The target is an EthD domain-containing protein from Sphingomonadales.

Target sequence: MKVMILLKRKAGMSHADFVDHYENSHVVLAHRYLGHLFVDYRRNYPLPVLEQVGEEPNPAVADSPFDAITEIWLEDHAAWLEMQRIIADPVIGKIFMDDEEHFLDRPSLRIFPCHEVHSQAERAS

Starting nanobody, numbered sequentially along the chain: QVQLVESGGGLVQPGRSLRLSCAASGYYVFIMEMAWYRQAPGKQRELVASIDSIGYTDYADSVKGRFTISRDNGKNTVYLQMNSLKPEDTAVYYCNVADSDYWGQGTQVTVSS

Predicted starting complex, target first:
Amino acid sequence: MKVMILLKRKAGMSHADFVDHYENSHVVLAHRYLGHLFVDYRRNYPLPVLEQVGEEPNPAVADSPFDAITEIWLEDHAAWLEMQRIIADPVIGKIFMDDEEHFLDRPSLRIFPCHEVHSQAERAS
Amino acid sequence: QVQLVESGGGLVQPGRSLRLSCAASGYYVFIMEMAWYRQAPGKQRELVASIDSIGYTDYADSVKGRFTISRDNGKNTVYLQMNSLKPEDTAVYYCNVADSDYWGQGTQVTVSS
Repeated sequence: MKVMILLKRKAGMSHADFVDHYENSHVVLAHRYLGHLFVDYRRNYPLPVLEQVGEEPNPAVADSPFDAITEIWLEDHAAWLEMQRIIADPVIGKIFMDDEEHFLDRPSLRIFPCHEVHSQAERAS
Repeated sequence: QVQLVESGGGLVQPGRSLRLSCAASGYYVFIMEMAWYRQAPGKQRELVASIDSIGYTDYADSVKGRFTISRDNGKNTVYLQMNSLKPEDTAVYYCNVADSDYWGQGTQVTVSS
């Protein structure tokens, strides 16, 4: 089971400071309390966005609407439920909440449980 | 911290319906599984129905076809529509998030003639 998370930095914070806090504080907490559930854990910091403008291909370079796109792979739905149970603990939940207040725009946070389709799985048959 | 407020219980005659509501608040509640449990006097609390954040549901055998769990993610609210109520459904009904140790006060359902 895959989960995608879209994150935007707190107002008044630089992107570089966001990345620093994520990698050196939040990721440490995630590994400590949730790492036993992760099959894989990846943070993607988008490069300047390439977009088509108008009807013709016209690649534009612009700031990404999000500062990070995080990917978490969990063994199954049971691991997803266990992650929720851990976060629901008042001590652990507060640790995550307090850390996120340092670097996230929490109202813009988006969490997507995904049905992932992978090309190599198609080639194996 | 998660907080839960159940409502909608009451005294009803057998064969009637009730709709329970549970308003939840707290950190990350919007991604959490929500469930209804019930506890009759002198018995253990038992799962009645559950619904996850993406809409998968599960039901106890004793309530299948009579009870329906539903969820409004915009309000962090879970509902239990209880149809064809029986005296055996008499209990205090509790909601829960993420199979946690956090419980509200519950709402009493009494099915009696």

All structures and binding outcomes described here are computed predictions, not measurements.

What happens when the binder takes S53L in CDR2?

Result: Predicted binding is far weaker than for the starting design, which remains the incumbent. S53 only grazes the target's W80, and with leucine there the nanobody cannot be placed on the target with confidence. The site may lack room for a larger side chain.

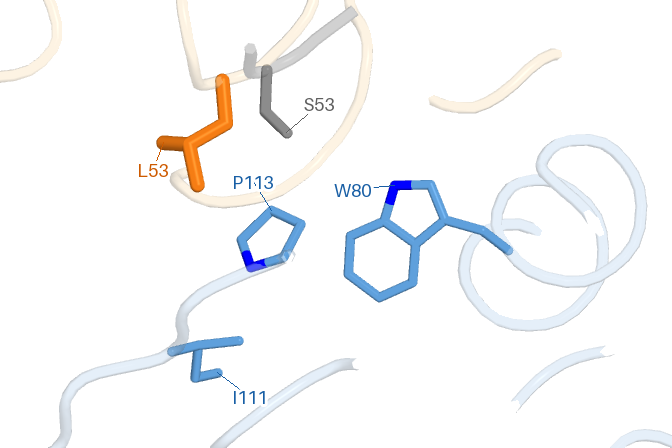
S53L is shown near target W80, I111 and P113, with the old side chain gray, the new one orange and the target's residues blue. Each close-up shows one of several predicted models, with close polar atoms joined by dashes; the text counts only contacts that most of the models share.

How does Y27A in CDR1 fare?

Result: The substitution is predicted to be deleterious. Y27 lies against the target's F96, M97 and E100 and hydrogen bonds to E100, whereas alanine reaches only M97. The neighboring binder residue Y28 also loses touch with target L109 and I111, so the larger side chain may help position the loop.

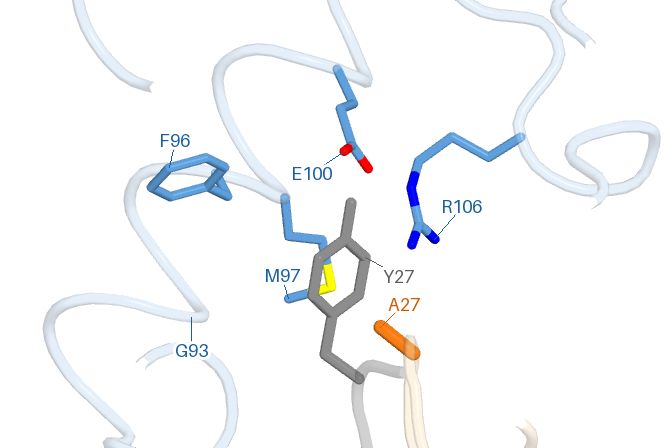
Y27A is shown with target G93, F96, M97, E100 and R106.

And histidine at the same position, Y27H?

Result: This change is predicted to be neutral, and tyrosine stays. Histidine gives up the target's F96 but keeps the contact with M97 and the hydrogen bond to E100. Set beside alanine, it suggests that a ring able to donate a hydrogen bond supplies most of what this position needs.

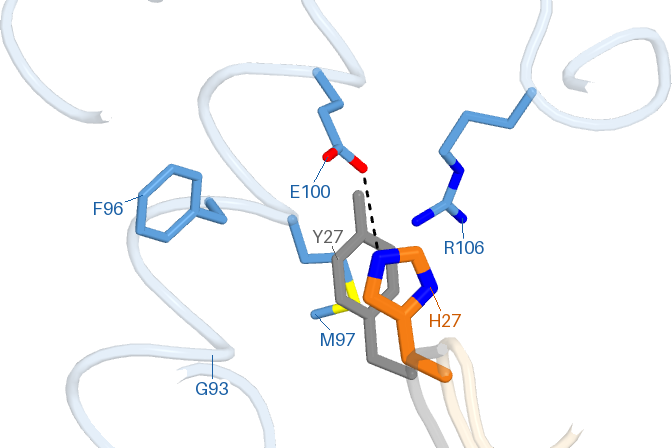
Y27H appears alongside target G93, F96, M97, E100 and R106.

What does A98D do in CDR3?

Result: Predicted affinity is much lower, and the substitution is dropped. The methyl group of A98 rests against the target's Q84, while the aspartate variant has no reliable binding mode. A plausible reason is that a larger, charged group is hard to accommodate so close to the target's helix.

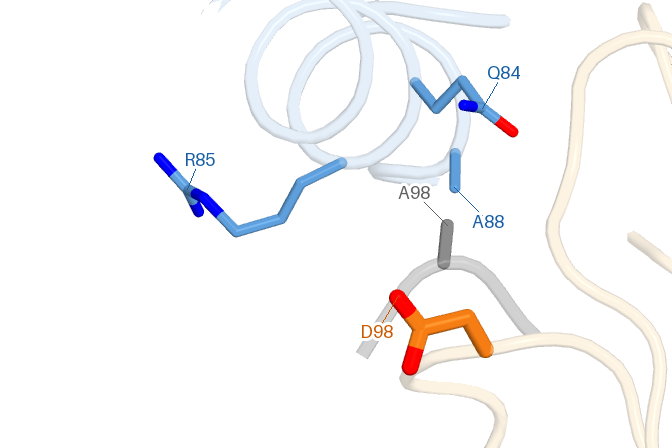
A98D is drawn with target Q84, R85 and A88.

What if Y27R in CDR1 is combined with D52S in CDR2?

Result: The pair is computed to be highly unfavorable and is not kept. In the incumbent, Y27 hydrogen bonds to target E100 and D52 to target H77. Arginine could in principle pair with a glutamate, but no trustworthy complex emerges, and the loss cannot be assigned to either substitution alone.

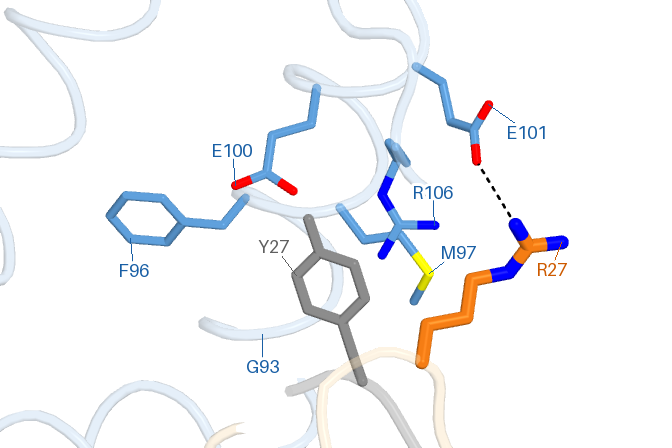
Y27R is shown among target G93, F96, M97, E100, E101 and R106.

How do T57I in CDR2 and D101E in CDR3 perform together?

Result: Predicted binding is stronger, and this variant becomes the incumbent. Neither position touches the target consistently, before or after. Elsewhere, binder Y56 comes to rest on target H77, and binder Q1 leaves target P90. The loops may settle differently, but the contacts do not reveal why that helps or which substitution is responsible.

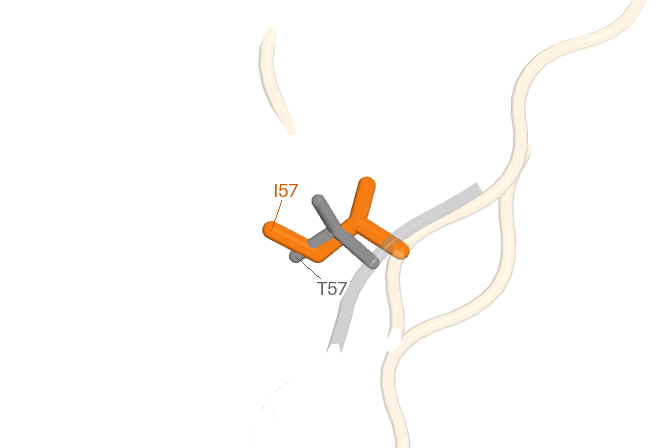
T57I is shown with no target residue close enough to draw.

What is the effect of S100T in CDR3?

Result: Predicted affinity is about the same, so serine is retained. S100 has no lasting contact with the target, and threonine's extra methyl group brings it only to the fringe of target A88. So light a touch apparently adds little.

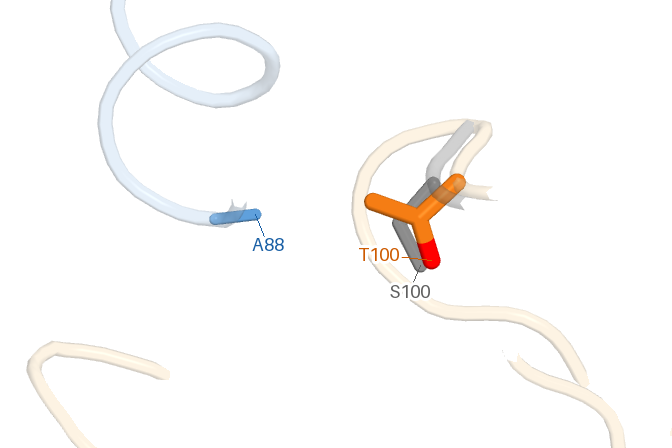
S100T is drawn beside target A88.

What comes of adding a hydroxyl in CDR1 with F30Y?

Result: The variant is expected to be a weaker binder and is set aside. F30 makes a nonpolar contact with the target's I111, which tyrosine exchanges for a hydrogen bond to the I111 backbone. That bond may not repay the lost packing and the cost of taking a hydroxyl out of water.

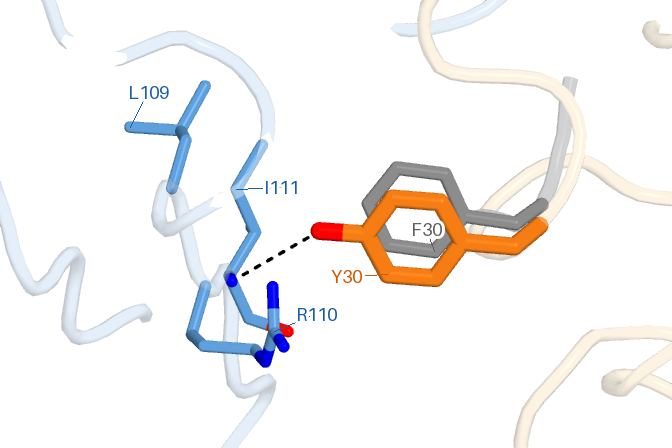
F30Y appears with target L109, R110 and I111.

How does the binder respond to E33I in CDR1?

Result: Predicted binding is essentially unchanged, and glutamate stays. Both side chains lean on the target's L81, and the hydrogen bond to target Q84 survives, as it involves the binder's backbone. The charge therefore seems dispensable. Binder Y56 loses its contact with target H77, with no evident net penalty.

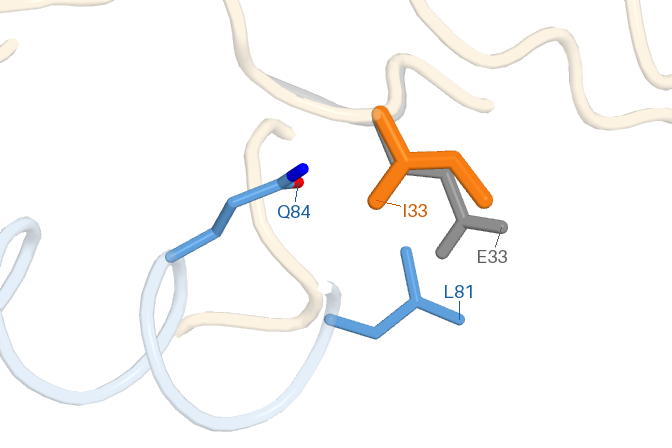
E33I is shown next to target L81 and Q84.

What about two CDR1 substitutions at once, Y28A and I31L?

Result: Together they are predicted to be deleterious, and the incumbent stands. Y28 contacts the target's I87, E100, L109 and I111 and hydrogen bonds to E100, while alanine merely brushes I87. Leucine preserves what I31 does, touching target W80 and I111 and keeping the backbone hydrogen bond to Q84. Lost bulk at position 28 is the likelier cause, although the pair does not isolate it.

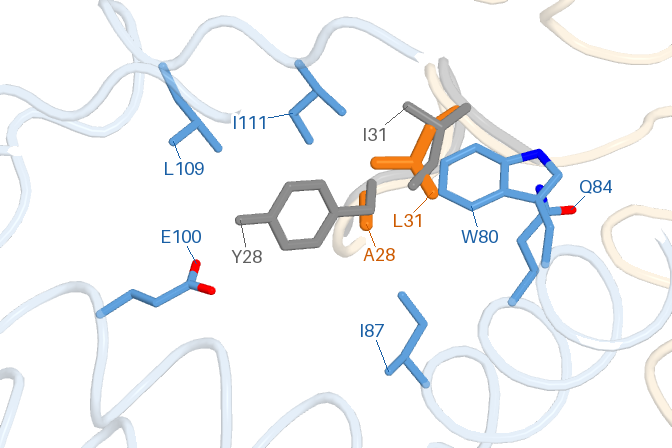
I31L and Y28A are drawn with target W80, Q84, I87, E100, L109 and I111.

What does an aromatic ring bring to CDR2 in I54F?

Result: Predicted affinity is lower, so isoleucine remains. I54 sits on the target's P113, and phenylalanine extends to M1, V3 and W80 as well. These added contacts do not explain the decline, and they show that a wider footprint need not mean a better predicted fit.

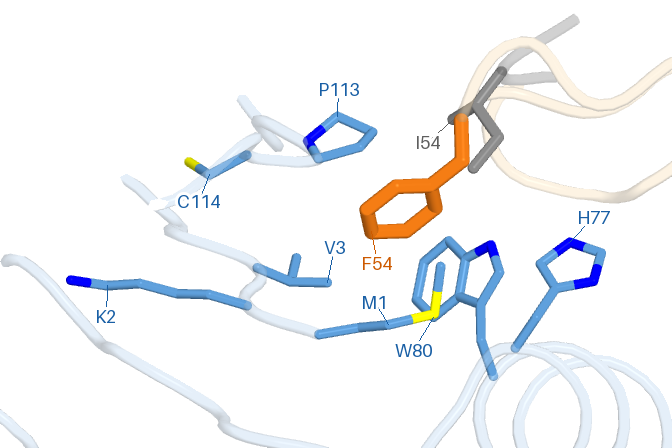
I54F is shown among target M1, K2, V3, H77, W80, P113 and C114.

How does I31L in CDR1 fare alongside A98W in CDR3?

Result: Predicted binding is much weaker, and neither substitution is kept. The incumbent's I31 touches target W80 and I111 and its A98 touches Q84, but the variant has no convincing placement. Since leucine preserved the contacts of position 31 earlier, suspicion falls on the bulky tryptophan. That inference agrees with A98D in pointing to a tight space.

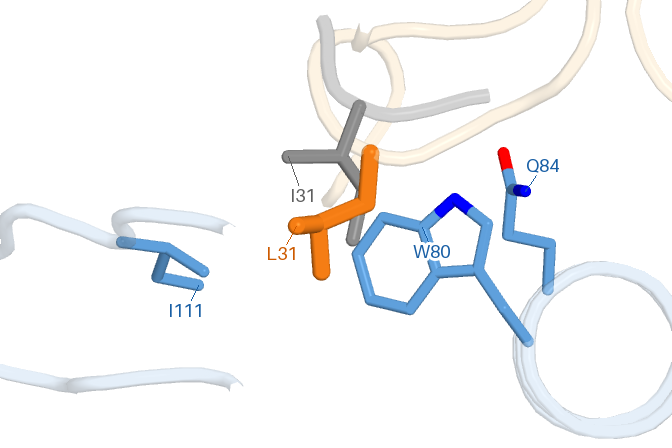
I31L appears with target W80, Q84 and I111.

What follows from M34R in CDR1?

Result: The substitution is predicted to be beneficial and joins T57I and D101E in the incumbent. Neither methionine nor arginine engages the target in a sustained way, though binder I54 now also reaches target M1. The effect is presumably indirect, perhaps through the seating of the loops, and the contacts leave its cause open.

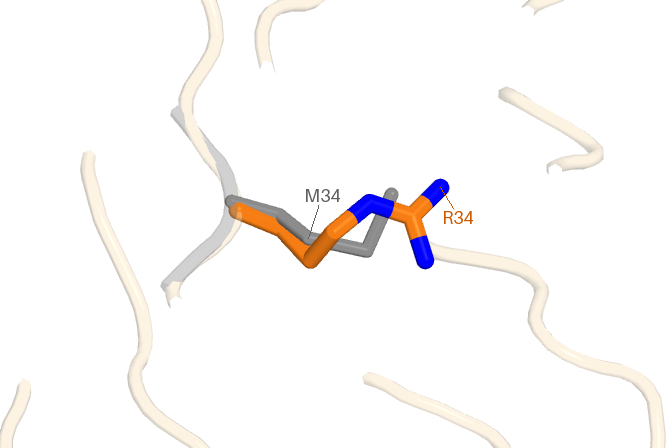
M34R is shown without target residues, none being near enough to draw.

What if F30I in CDR1 is paired with Y102S in CDR3?

Result: This combination is computed to be unfavorable and is discarded. F30 rests on target I111 and Y102 on target P90, and neither replacement holds a steady contact. Binder Y28 also loses target I87 and binder I31 loses target W80, although binder Y27 gains target R106. The rings may help seat the interface, but their separate contributions are unresolved.

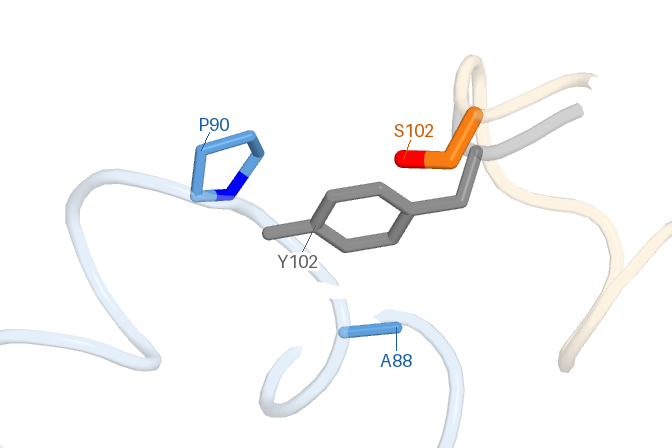
Y102S is drawn near target A88 and P90.

How do two leucines in CDR1, Y28L and E33L, turn out?

Result: The variant is expected to be a far weaker binder, leaving the incumbent in place. It alters both the tyrosine that spans target I87, E100, L109 and I111 and the glutamate that lies on target L81. With no dependable model of the new complex, this variant alone cannot show which change matters.

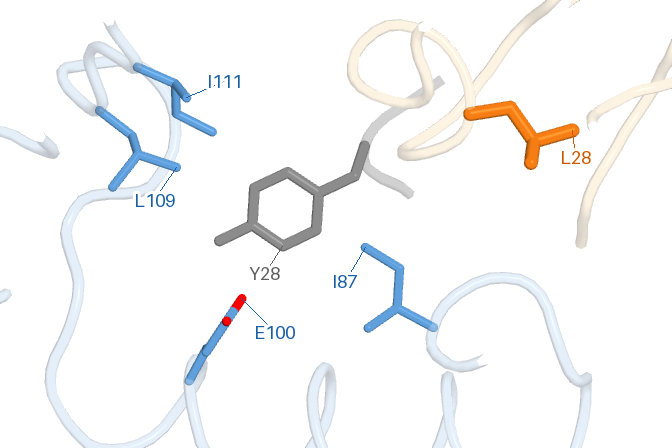
Y28L is shown with the variant laid onto the earlier design's pose, beside target I87, E100, L109 and I111.

What does Y28L do by itself?

Result: Predicted affinity is higher, and the incumbent takes on L28. Leucine gives up the hydrogen bond to target E100 and only lightly touches I87, L109 and I111, so the contacts do not account for the gain. A medium-sized aliphatic group may suit this nonpolar patch better than tyrosine or alanine. The comparison also singles out E33L as the harmful part of the previous pair, at least with L28 present, even though isoleucine was tolerated there earlier.

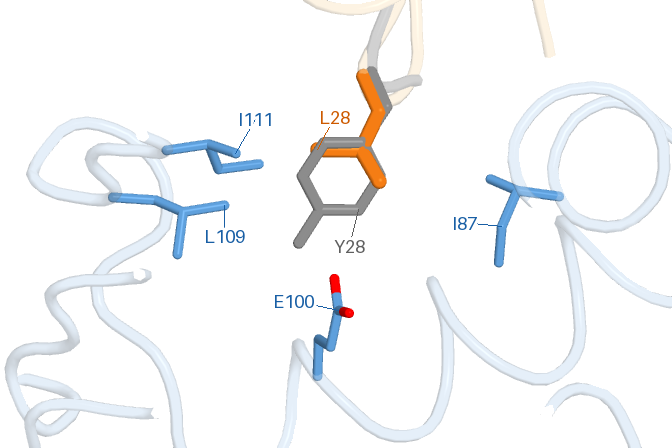
Y28L appears with target I87, E100, L109 and I111.

What happens when E33I in CDR1 comes with Y56S in CDR2?

Result: The pair is predicted to be strongly deleterious and is not adopted. In the incumbent, E33 contacts target L81 and Y56 contacts target H77, while the variant's position on the target is uncertain. The earlier neutrality of E33I casts suspicion on Y56S. Yet that earlier variant also lost the contact between Y56 and H77, and the incumbent has since changed, so the cause remains unsettled.

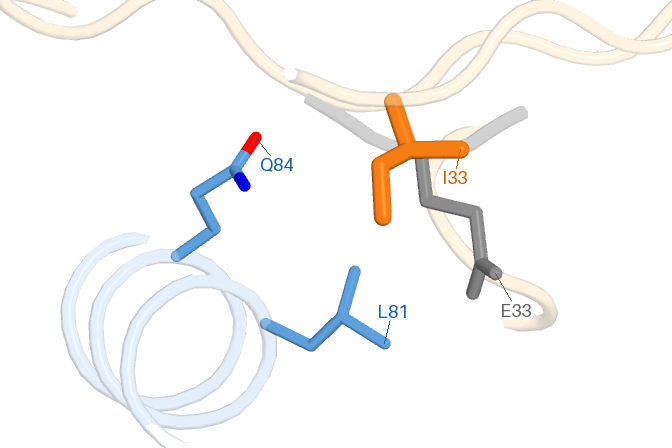
E33I is drawn beside target L81 and Q84.

What is the outcome of D52G in CDR2?

Result: Predicted binding is weaker, and aspartate stays. D52 hydrogen bonds to the target's H77, and glycine offers nothing in its place. Binder I54 also loses H77, and binder Q1 loses both its contact with target M97 and its hydrogen bond to the P90 backbone. New contacts from binder V2 to target A88 and from binder Y102 to target D89 evidently do not compensate. The carboxylate plausibly anchors CDR2 on the histidine.

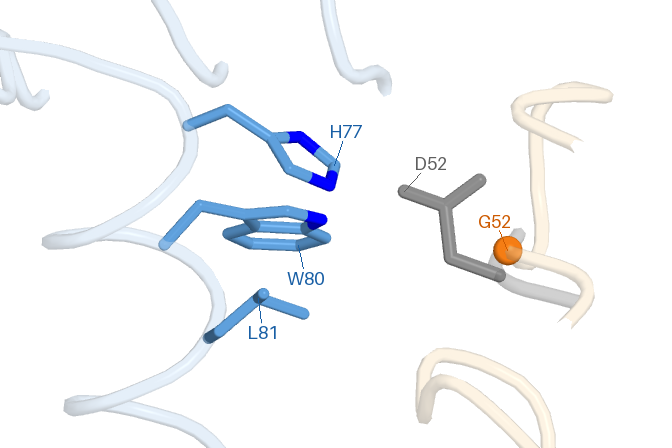
D52G is shown with target H77, W80 and L81.

Which design is best overall?

It is the variant carrying Y28L, M34R, T57I and D101E. Its predicted binding is far stronger than that of the starting design, and its interface is modelled with confidence.

Final sequence: QVQLVESGGGLVQPGRSLRLSCAASGYLVFIMERAWYRQAPGKQRELVASIDSIGYIDYADSVKGRFTISRDNGKNTVYLQMNSLKPEDTAVYYCNVADSEYWGQGTQVTVSS

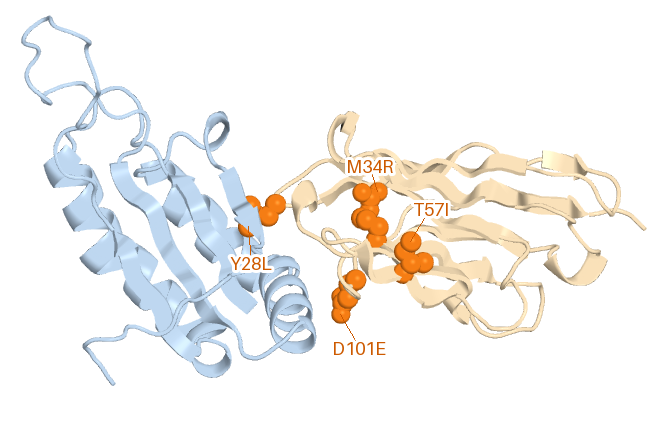
The whole final complex is shown with the target pale blue, the binder pale orange and the side chains that differ from the start as orange spheres.

What does this target want from a binder?

The predictions favor a largely nonpolar CDR1 secured by well-placed hydrogen bonds. Binder position 27 does best with a ring that can hydrogen bond to target E100, either tyrosine or histidine, and the final Y27 also covers target I87, G93, F96 and M97. Leucine is preferred to tyrosine at 28, and phenylalanine at 30 suits target I111. Binder I31 lies on target W80 and I111, M32 on Q84, I87 and A88, and E33 on L81, with backbone hydrogen bonds from positions 31 and 33 to target Q84.

In CDR2, the favored arrangement gathers around target H77, with binder D52 hydrogen bonding to it and I54 and Y56 resting against it. I54 also reaches target M1 and P113. In CDR3, the small A98 fits against target Q84, and Y102 joins framework residue Q1 at target P90. The predictions also favor R34 and the pair I57 and E101 in the binder, although none is in steady contact with the target.

The single substitutions to avoid are those that add bulk or charge where space seems limited (S53L, I54F and A98D), remove a hydrogen-bonding side chain at 27 or 52, or add a hydroxyl at 30. E33L is disfavored alongside L28. Y27R, Y28A, F30I, I31L, D52S, Y56S, A98W and Y102S appear only in pairs predicted to be deleterious, so they call for caution without being individually to blame.